# Reading a minibinder's interface with an NlpC/P60 family protein

The surface this binder covers is built largely from loops, with a few strand residues among them. It belongs to an NlpC/P60 family protein from Micrococcales and mixes aromatic and aliphatic side chains with histidines and acidic groups. The structures and outcomes here come from computation rather than measurement, so each effect on binding is at most a plausible estimate.

Target sequence: MVAPPNGNVVQTAIAFARSQLGKPYVLGGAGPNTWDCSGLTMKAYAYAGVYIGAHSVNDQYYTARNKGQLVSYGAKQAGDLIFWGSGPGDFYHVGIYIGNGQMIAAPTEGDVVKVQSVWGSPWSQVARPSA

Starting binder, 80 residues: MLKLVIQAPLGEITVSKSIKVELENGKPVLKYLLESGKIREVHADKIIIEPVKVKGRDMLRFIATKTGATLRLDVELKEV

Predicted structure:
């Protein structure tokens, strides 16, 4: 059973991510001026005092799995990390769920950090680093 | 007319005239030319290109990695 989320951690991580809205995507970006998807999640949670794994989507999934912080996608809550890919070792995207079917992510080359609807077919588990 | 249709991770679709990988200072750069004339560049440590089938369509998957971070782009040649 996964521990409940820590509201202060979640609010702090999301506030950090919101402060990065509009900044450009660059592969390898980990702030302050440019971001990629796992760079944004890593630094947002680091700002909240939580290590979630390295600058790698797969490492962030494995870190959550090793800490017992994976939860069913259907039980997602604000602050959870949503993954895309065909499975562990093959994840290629991550975003921070903010509730109401929305997330903040650095999506792809040519785009910016943005709020957007959760799209496509996410992985069947989310990570809850605040737990 | 045949165009290169590039699909990004969250469903963004880009139409481009050309896509290529070049070496700059020994490192790969994925470059694609938009119809606007703008060139997008993805600087990486490694780029893997593999054939994939997505919903019955043949595509080339470009996976660019830099310091463990990845960007995946799926590219098909399509009538527009």
């Amino acid at each position: 059973m996964v521990a409940p989320p820590n509201g202060n951690v979640v609010q702090t991580a999301i506030a950090f991510a919101r402060s990065q809205l509009g900044k450009p995507y660059v592969l390898g970006g980990a702030g302050p001026n440019t971001w990629d998807c796992s760079g944004l999640t890593m630094k947002a949670y680091a700002y909240a005092g939580v290590y979630i794994g390295a600058h790698s989507v797969n490492d962030q999934y494995y870190t959550a799995r090793n800490k017992g912080q994976l939860v069913s996608y259907g039980a997602k809550q604000a602050g959870d990390l949503i993954f895309w890919g065909s499975g562990p070792g093959d994840f290629y995207h991550v975003g921070i769920y903010i509730g109401n079917g929305q997330m903040i992510a650095a999506p792809t080359e040519g785009d910016v950090v943005k709020v957007q609807s959760v799209w496509g077919s996410p992985w069947s588990q989310v990570a809850r680093p605040s737990a | 007319m045949l165009k290169l249709v590039i699909q990004a991770p969250l469903g963004e679709i880009t139409v481009s005239k050309s896509i290529k990988v070049e070496l700059e200072n020994g490192k790969p750069v994925l470059k694609y030319l938009l119809e606007s004339g703008k060139i997008r560049e993805v600087h990486a440590d490694k780029i893997i290109i593999e054939p994939v089938k997505v919903k019955g369509r043949d595509m080339l998957r470009f996976i660019a990695t830099k310091t463990g971070a990845t960007l995946r782009l799926d590219v098909e040649l399509k009538e527009v």

At the outset, the binder's P9 and L10 lie against a target patch comprising W84, Y92, H93, M103 and W119. Binder strands 4, 6 and 7 reach target residues that include Y25, L27, H55, Y92 and E109. Each mutation is made in the binder, on the best design so far.

## 1. T70I

What happens when isoleucine replaces threonine in strand 7?

Prediction: The design ranks better. T70 only grazes the target's Y25, L27 and Y92, whereas I70 rests against Y92. Isoleucine keeps the branched shape that suits a strand, and probably offers the aromatic ring a better nonpolar partner. T70I is carried forward.

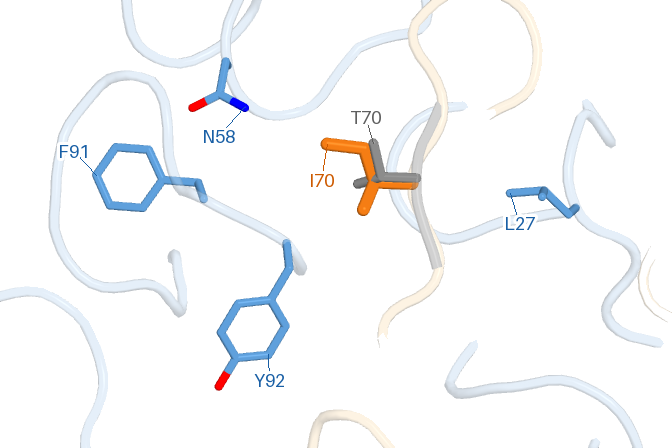
T70I is shown with the old side chain in gray, the new one in orange, and target residues L27, N58, F91 and Y92 in blue. These views use one predicted model apiece and draw its polar contacts as dashes; the text follows the consensus of the predictions, so the two can differ.

## 2. T67N

How does asparagine fare in the loop between strands 6 and 7?

Prediction: The ranking is about level. Neither residue makes lasting contact with the target. Elsewhere, the binder's R40 gains a hydrogen bond to the backbone of target E109, without evident benefit. T67 stays.

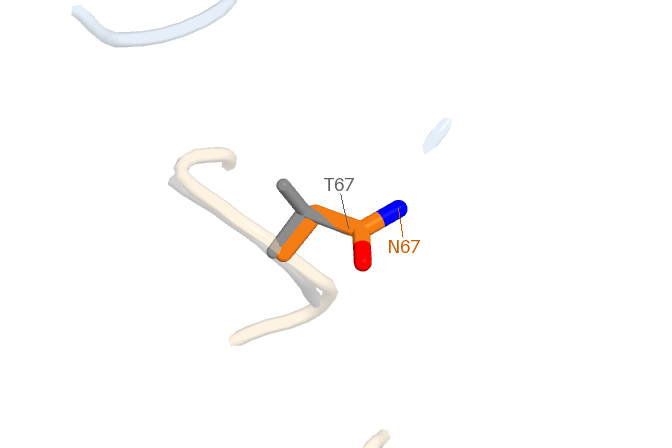
T67N is shown with no target residue near enough to draw.

## 3. A69G

What follows from removing a methyl group in strand 7?

Prediction: This design comes out ahead. A69 lies against target H55 and shares a backbone hydrogen bond with it, while G69 merely brushes L27, D36, S38 and H55. Binder R40 again bonds to the backbone of E109. These contacts do not readily explain the gain, though glycine may let the neighboring chain settle differently. A69G is kept.

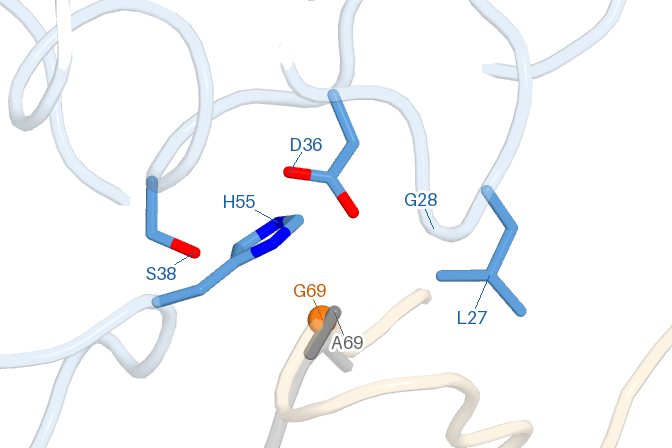
A69G is shown beside target L27, G28, D36, S38 and H55.

## 4. A64Y

What does tyrosine do in place of this strand 6 alanine?

Prediction: It brings a large loss. A64 makes only glancing contact with target L27, and with Y64 the binder cannot be placed reliably on the target. The ring may crowd the interface or the binder's own fold. A64 stays.

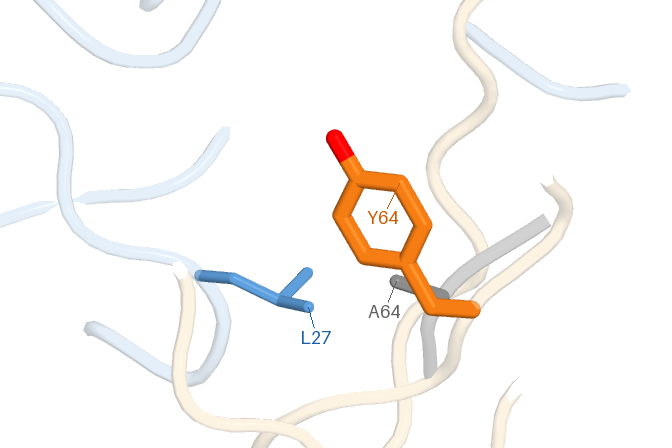
A64Y is overlaid on the earlier design's pose, near target L27.

## 5. T67N

How does the loop asparagine fare now that G69 is present?

Prediction: There is no appreciable change. The backbone of T67 now forms a hydrogen bond to target H55, and N67 does the same. A main-chain bond can survive a change of side chain, which probably explains the tie. T67 remains.

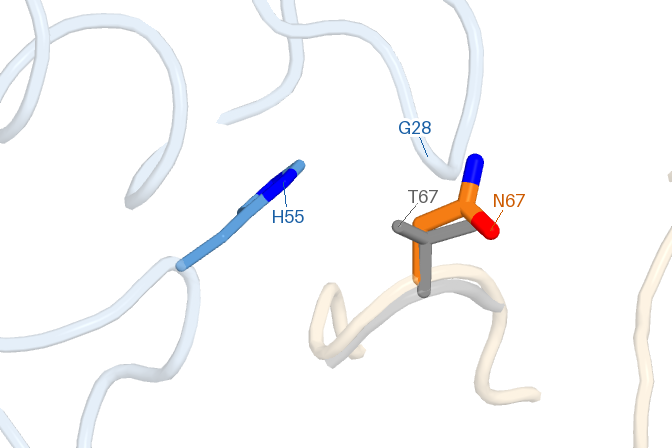
T67N is shown near target G28 and H55.

## 6. E12I

What comes of exchanging glutamate for isoleucine in strand 2?

Prediction: The result is superior by the score. E12 puts a negative charge near the target's acidic D111, whereas I12 nestles against P107 and T108. Binder L10 gains a backbone hydrogen bond to target Q116, while R40 loses its bond to E109. Relief of repulsion and new packing may both help, and this mutation cannot separate them. E12I is carried forward.

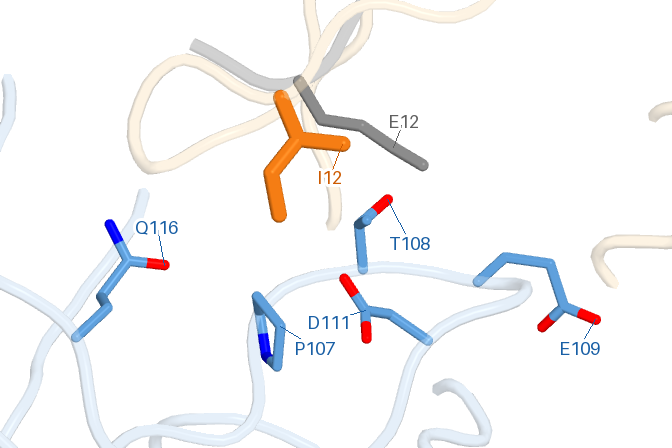
E12I is shown among target P107, T108, E109, D111 and Q116.

## 7. K66F

How does phenylalanine compare with lysine in strand 6?

Prediction: The design ranks far worse. K66 lies along target L27 and G28, but F66 leaves the binding arrangement uncertain. Lysine has a slender, flexible hydrocarbon stem, and a rigid ring may be unable to follow the same path. K66 stays.

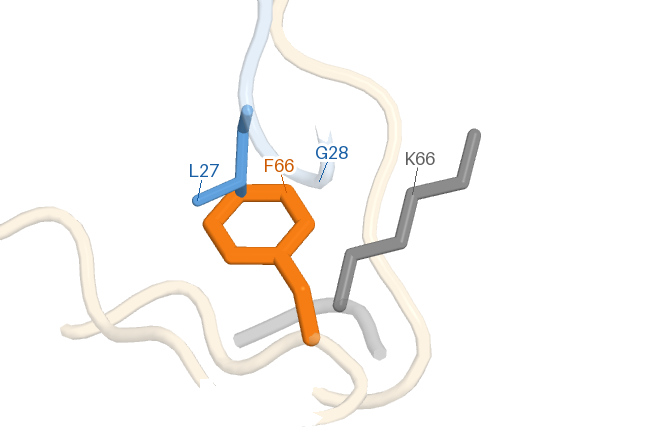
K66F is overlaid on the earlier design's pose, beside target L27 and G28.

## 8. G11V

What happens when the strand 2 glycine becomes valine?

Prediction: The design falls far behind. G11 just skims target W119, while V11 meets T108. Binder L10 picks up W119 but loses its backbone bond to Q116, and I12 parts from P107 and T108. Valine seems to gain its own contact by displacing its neighbors. G11 stays.

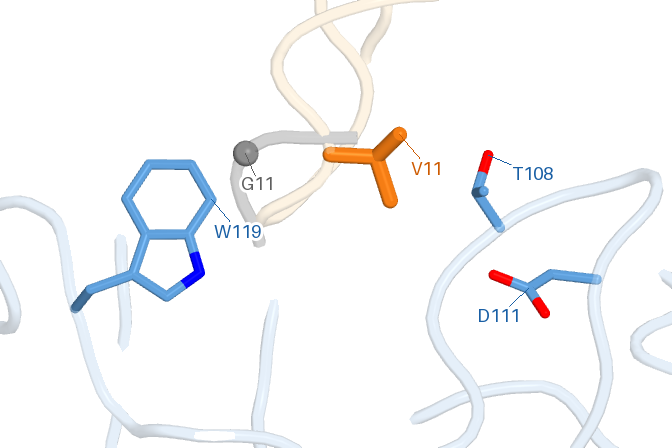
G11V is shown with target T108, D111 and W119.

## 9. T65Y

What does an aromatic ring do at this strand 6 position?

Prediction: The two designs are roughly tied. Threonine and tyrosine both make only light contact with target L27. Binder L71 gains contact with L27, to no clear advantage. The extra bulk appears to find little target surface, and T65 is retained.

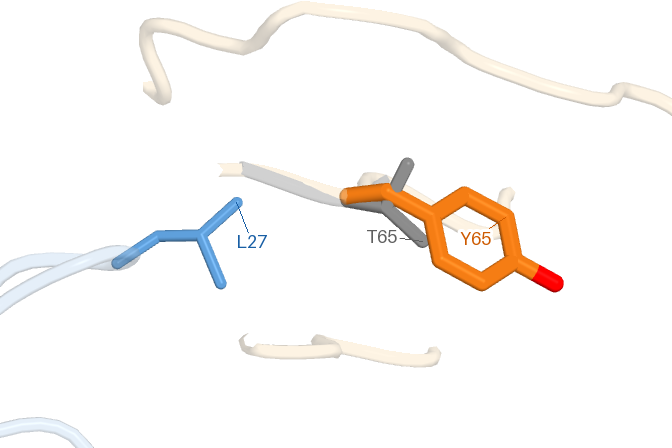
T65Y is shown near target L27.

## 10. G11Y

How does tyrosine fare in place of the strand 2 glycine?

Prediction: It ranks worse. Where glycine hardly reaches the target, Y11 leans on W119 and G120. However, binder L10 loses both its contact with P107 and its backbone bond to Q116. Tyrosine is larger than valine yet costs less, so size alone cannot explain this position. G11 remains.

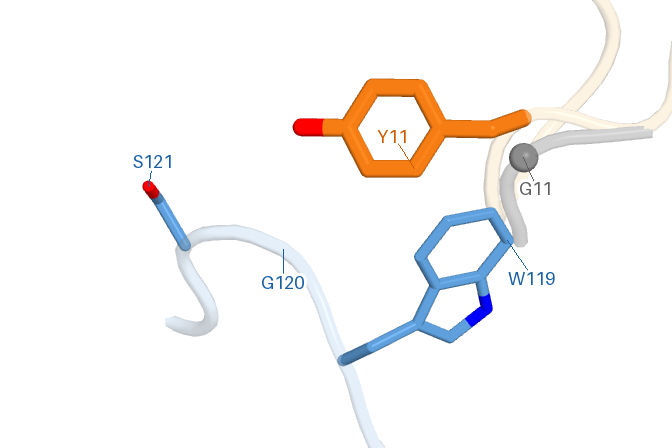
G11Y is shown beside target W119, G120 and S121.

## 11. G11A

What about a single methyl group at the same position?

Prediction: The design is inferior by the score. A11 makes fuller contact with target W119 than glycine does, but binder L10 again loses P107 and the Q116 bond, and R40 leaves E109. Every replacement tried here breaks that Q116 bond, suggesting that it depends on a backbone shape or close approach that glycine allows. G11 is kept.

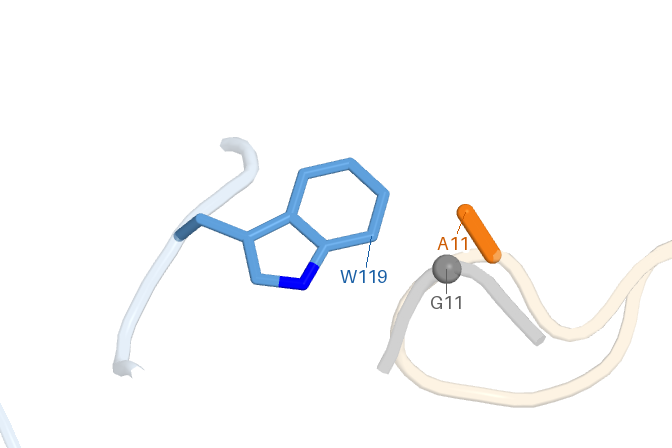
G11A is shown next to target W119.

## 12. T67K

What does a positive charge do in the loop after strand 6?

Prediction: The ranking holds about steady. K67 keeps the backbone hydrogen bond to target H55 that threonine makes. As with asparagine, the main chain appears to do the work. T67 stays.

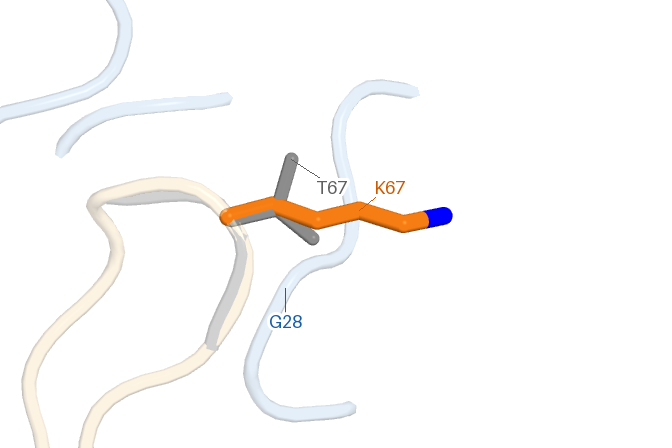
T67K is shown near target G28.

## 13. T65W

How does tryptophan compare with threonine in strand 6?

Prediction: Neither has a real edge. W65, like T65, only brushes target L27, and binder L71 gains contact with L27 as it does with Y65. The position apparently has room for large rings but little use for them. T65 remains.

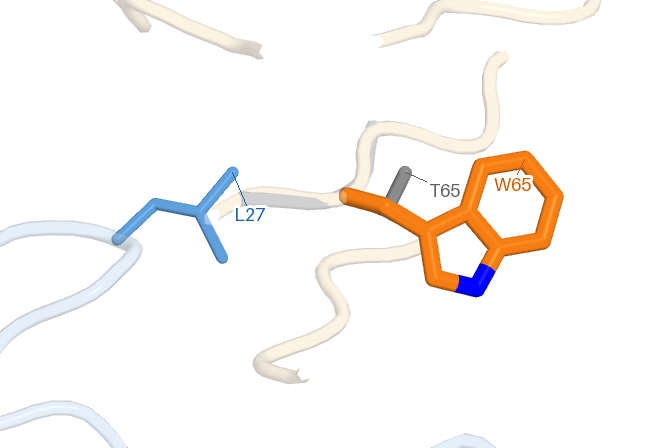
T65W is shown near target L27.

## 14. R72I

What follows when isoleucine replaces arginine in strand 7?

Prediction: This is a loss. R72 both lies against target Y92 and hydrogen-bonds to it, while I72 keeps only the packing. Binder P9 loses H93, and L10 loses W84 and H93. New contacts from binder L10 to W119 and I13 to T108, plus a hydrogen bond from binder Y32 to E109, do not compensate. Arginine's polar tip may help hold the wider interface in position, and R72 stays.

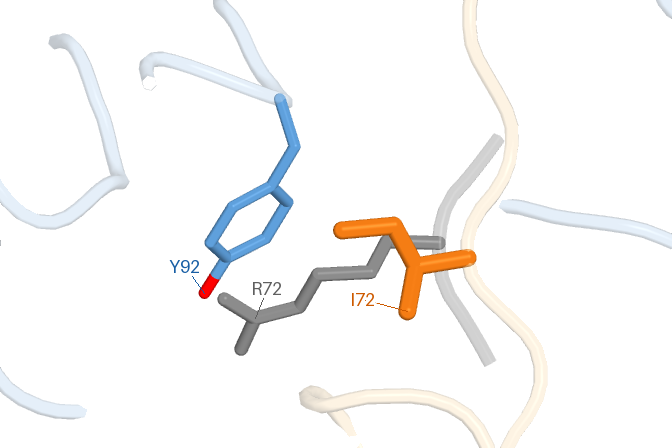
R72I is shown beside target Y92.

## 15. K66E

What happens when the charge at this strand 6 position is reversed?

Prediction: The design comes out far behind. Lysine rests on target L27 and G28, whereas glutamate yields no dependable model of the complex. Repulsion from nearby target D36 is possible, but neutral phenylalanine also fares badly. The common cause may be losing lysine's combination of reach, flexibility and positive charge. K66 is retained.

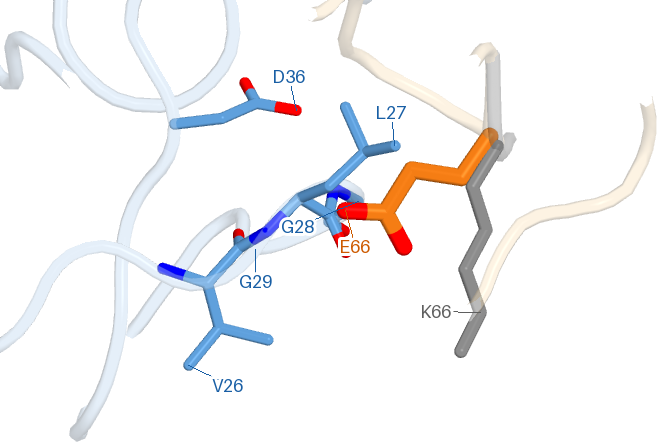
K66E is overlaid on the earlier design's pose, near target V26, L27, G28, G29 and D36.

## 16. L10R

How does arginine fare in the loop between strands 1 and 2?

Prediction: It ranks worse. L10 contacts target W84, H93, M103, P107 and Q116. R10 keeps P107 and Q116, adds W119 and forms a salt bridge with D111, but approaches the target's positive K114 and gives up W84, H93, M103 and the backbone bond to Q116. Binder L71 gains L27, while I12 loses P107 and T108, and R40 loses E109. The salt bridge seems a poor trade for leucine's nonpolar fit, and L10 stays.

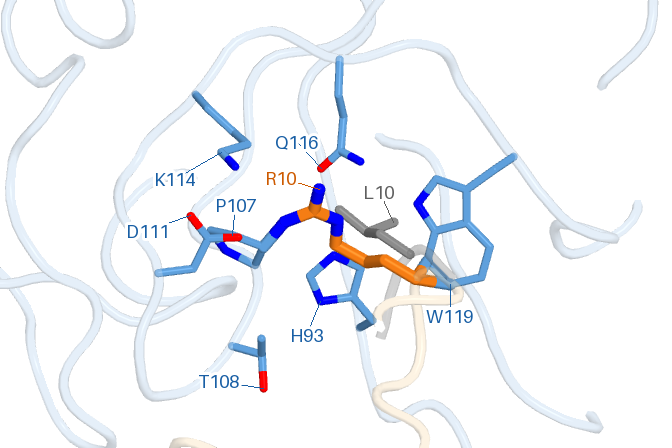
L10R is shown among target H93, P107, T108, D111, K114, Q116 and W119.

## What this target wants from a binder

The best design overall carries E12I/A69G/T70I. It ranks far better than the start, and its interface is predicted with confidence.

Final binder: MLKLVIQAPLGIITVSKSIKVELENGKPVLKYLLESGKIREVHADKIIIEPVKVKGRDMLRFIATKTGGILRLDVELKEV

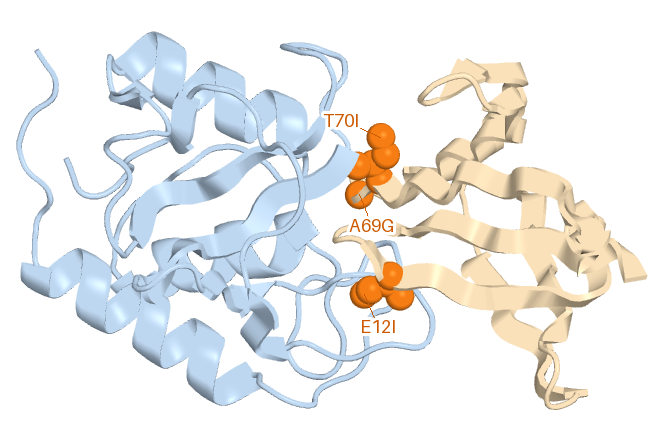
The final complex shows the target in pale blue, the binder in pale orange, and the side chains that differ from the start as orange spheres.

The predictions favor aliphatic side chains at binder positions 10, 12 and 70: leucine against the target's W84, H93 and M103, and isoleucines against P107/T108 and Y92. They favor arginine at 72, which offers Y92 both packing and a hydrogen bond, and lysine at 66, along L27 and G28. Binder A8, P9, R40, V42 and L71 complete the modelled interface, though their alternatives are untested.

Glycine is preferred at 11, and over alanine at 69. Position 65 tolerates aromatic rings, and 67 tolerates the polar residues tried because its bond to H55 apparently needs only the backbone.

The predictions argue against an acid at 12 near target D111, tyrosine at 64, phenylalanine or glutamate at 66, and new contacts at 10 or 11 that cost the backbone hydrogen bond to target Q116.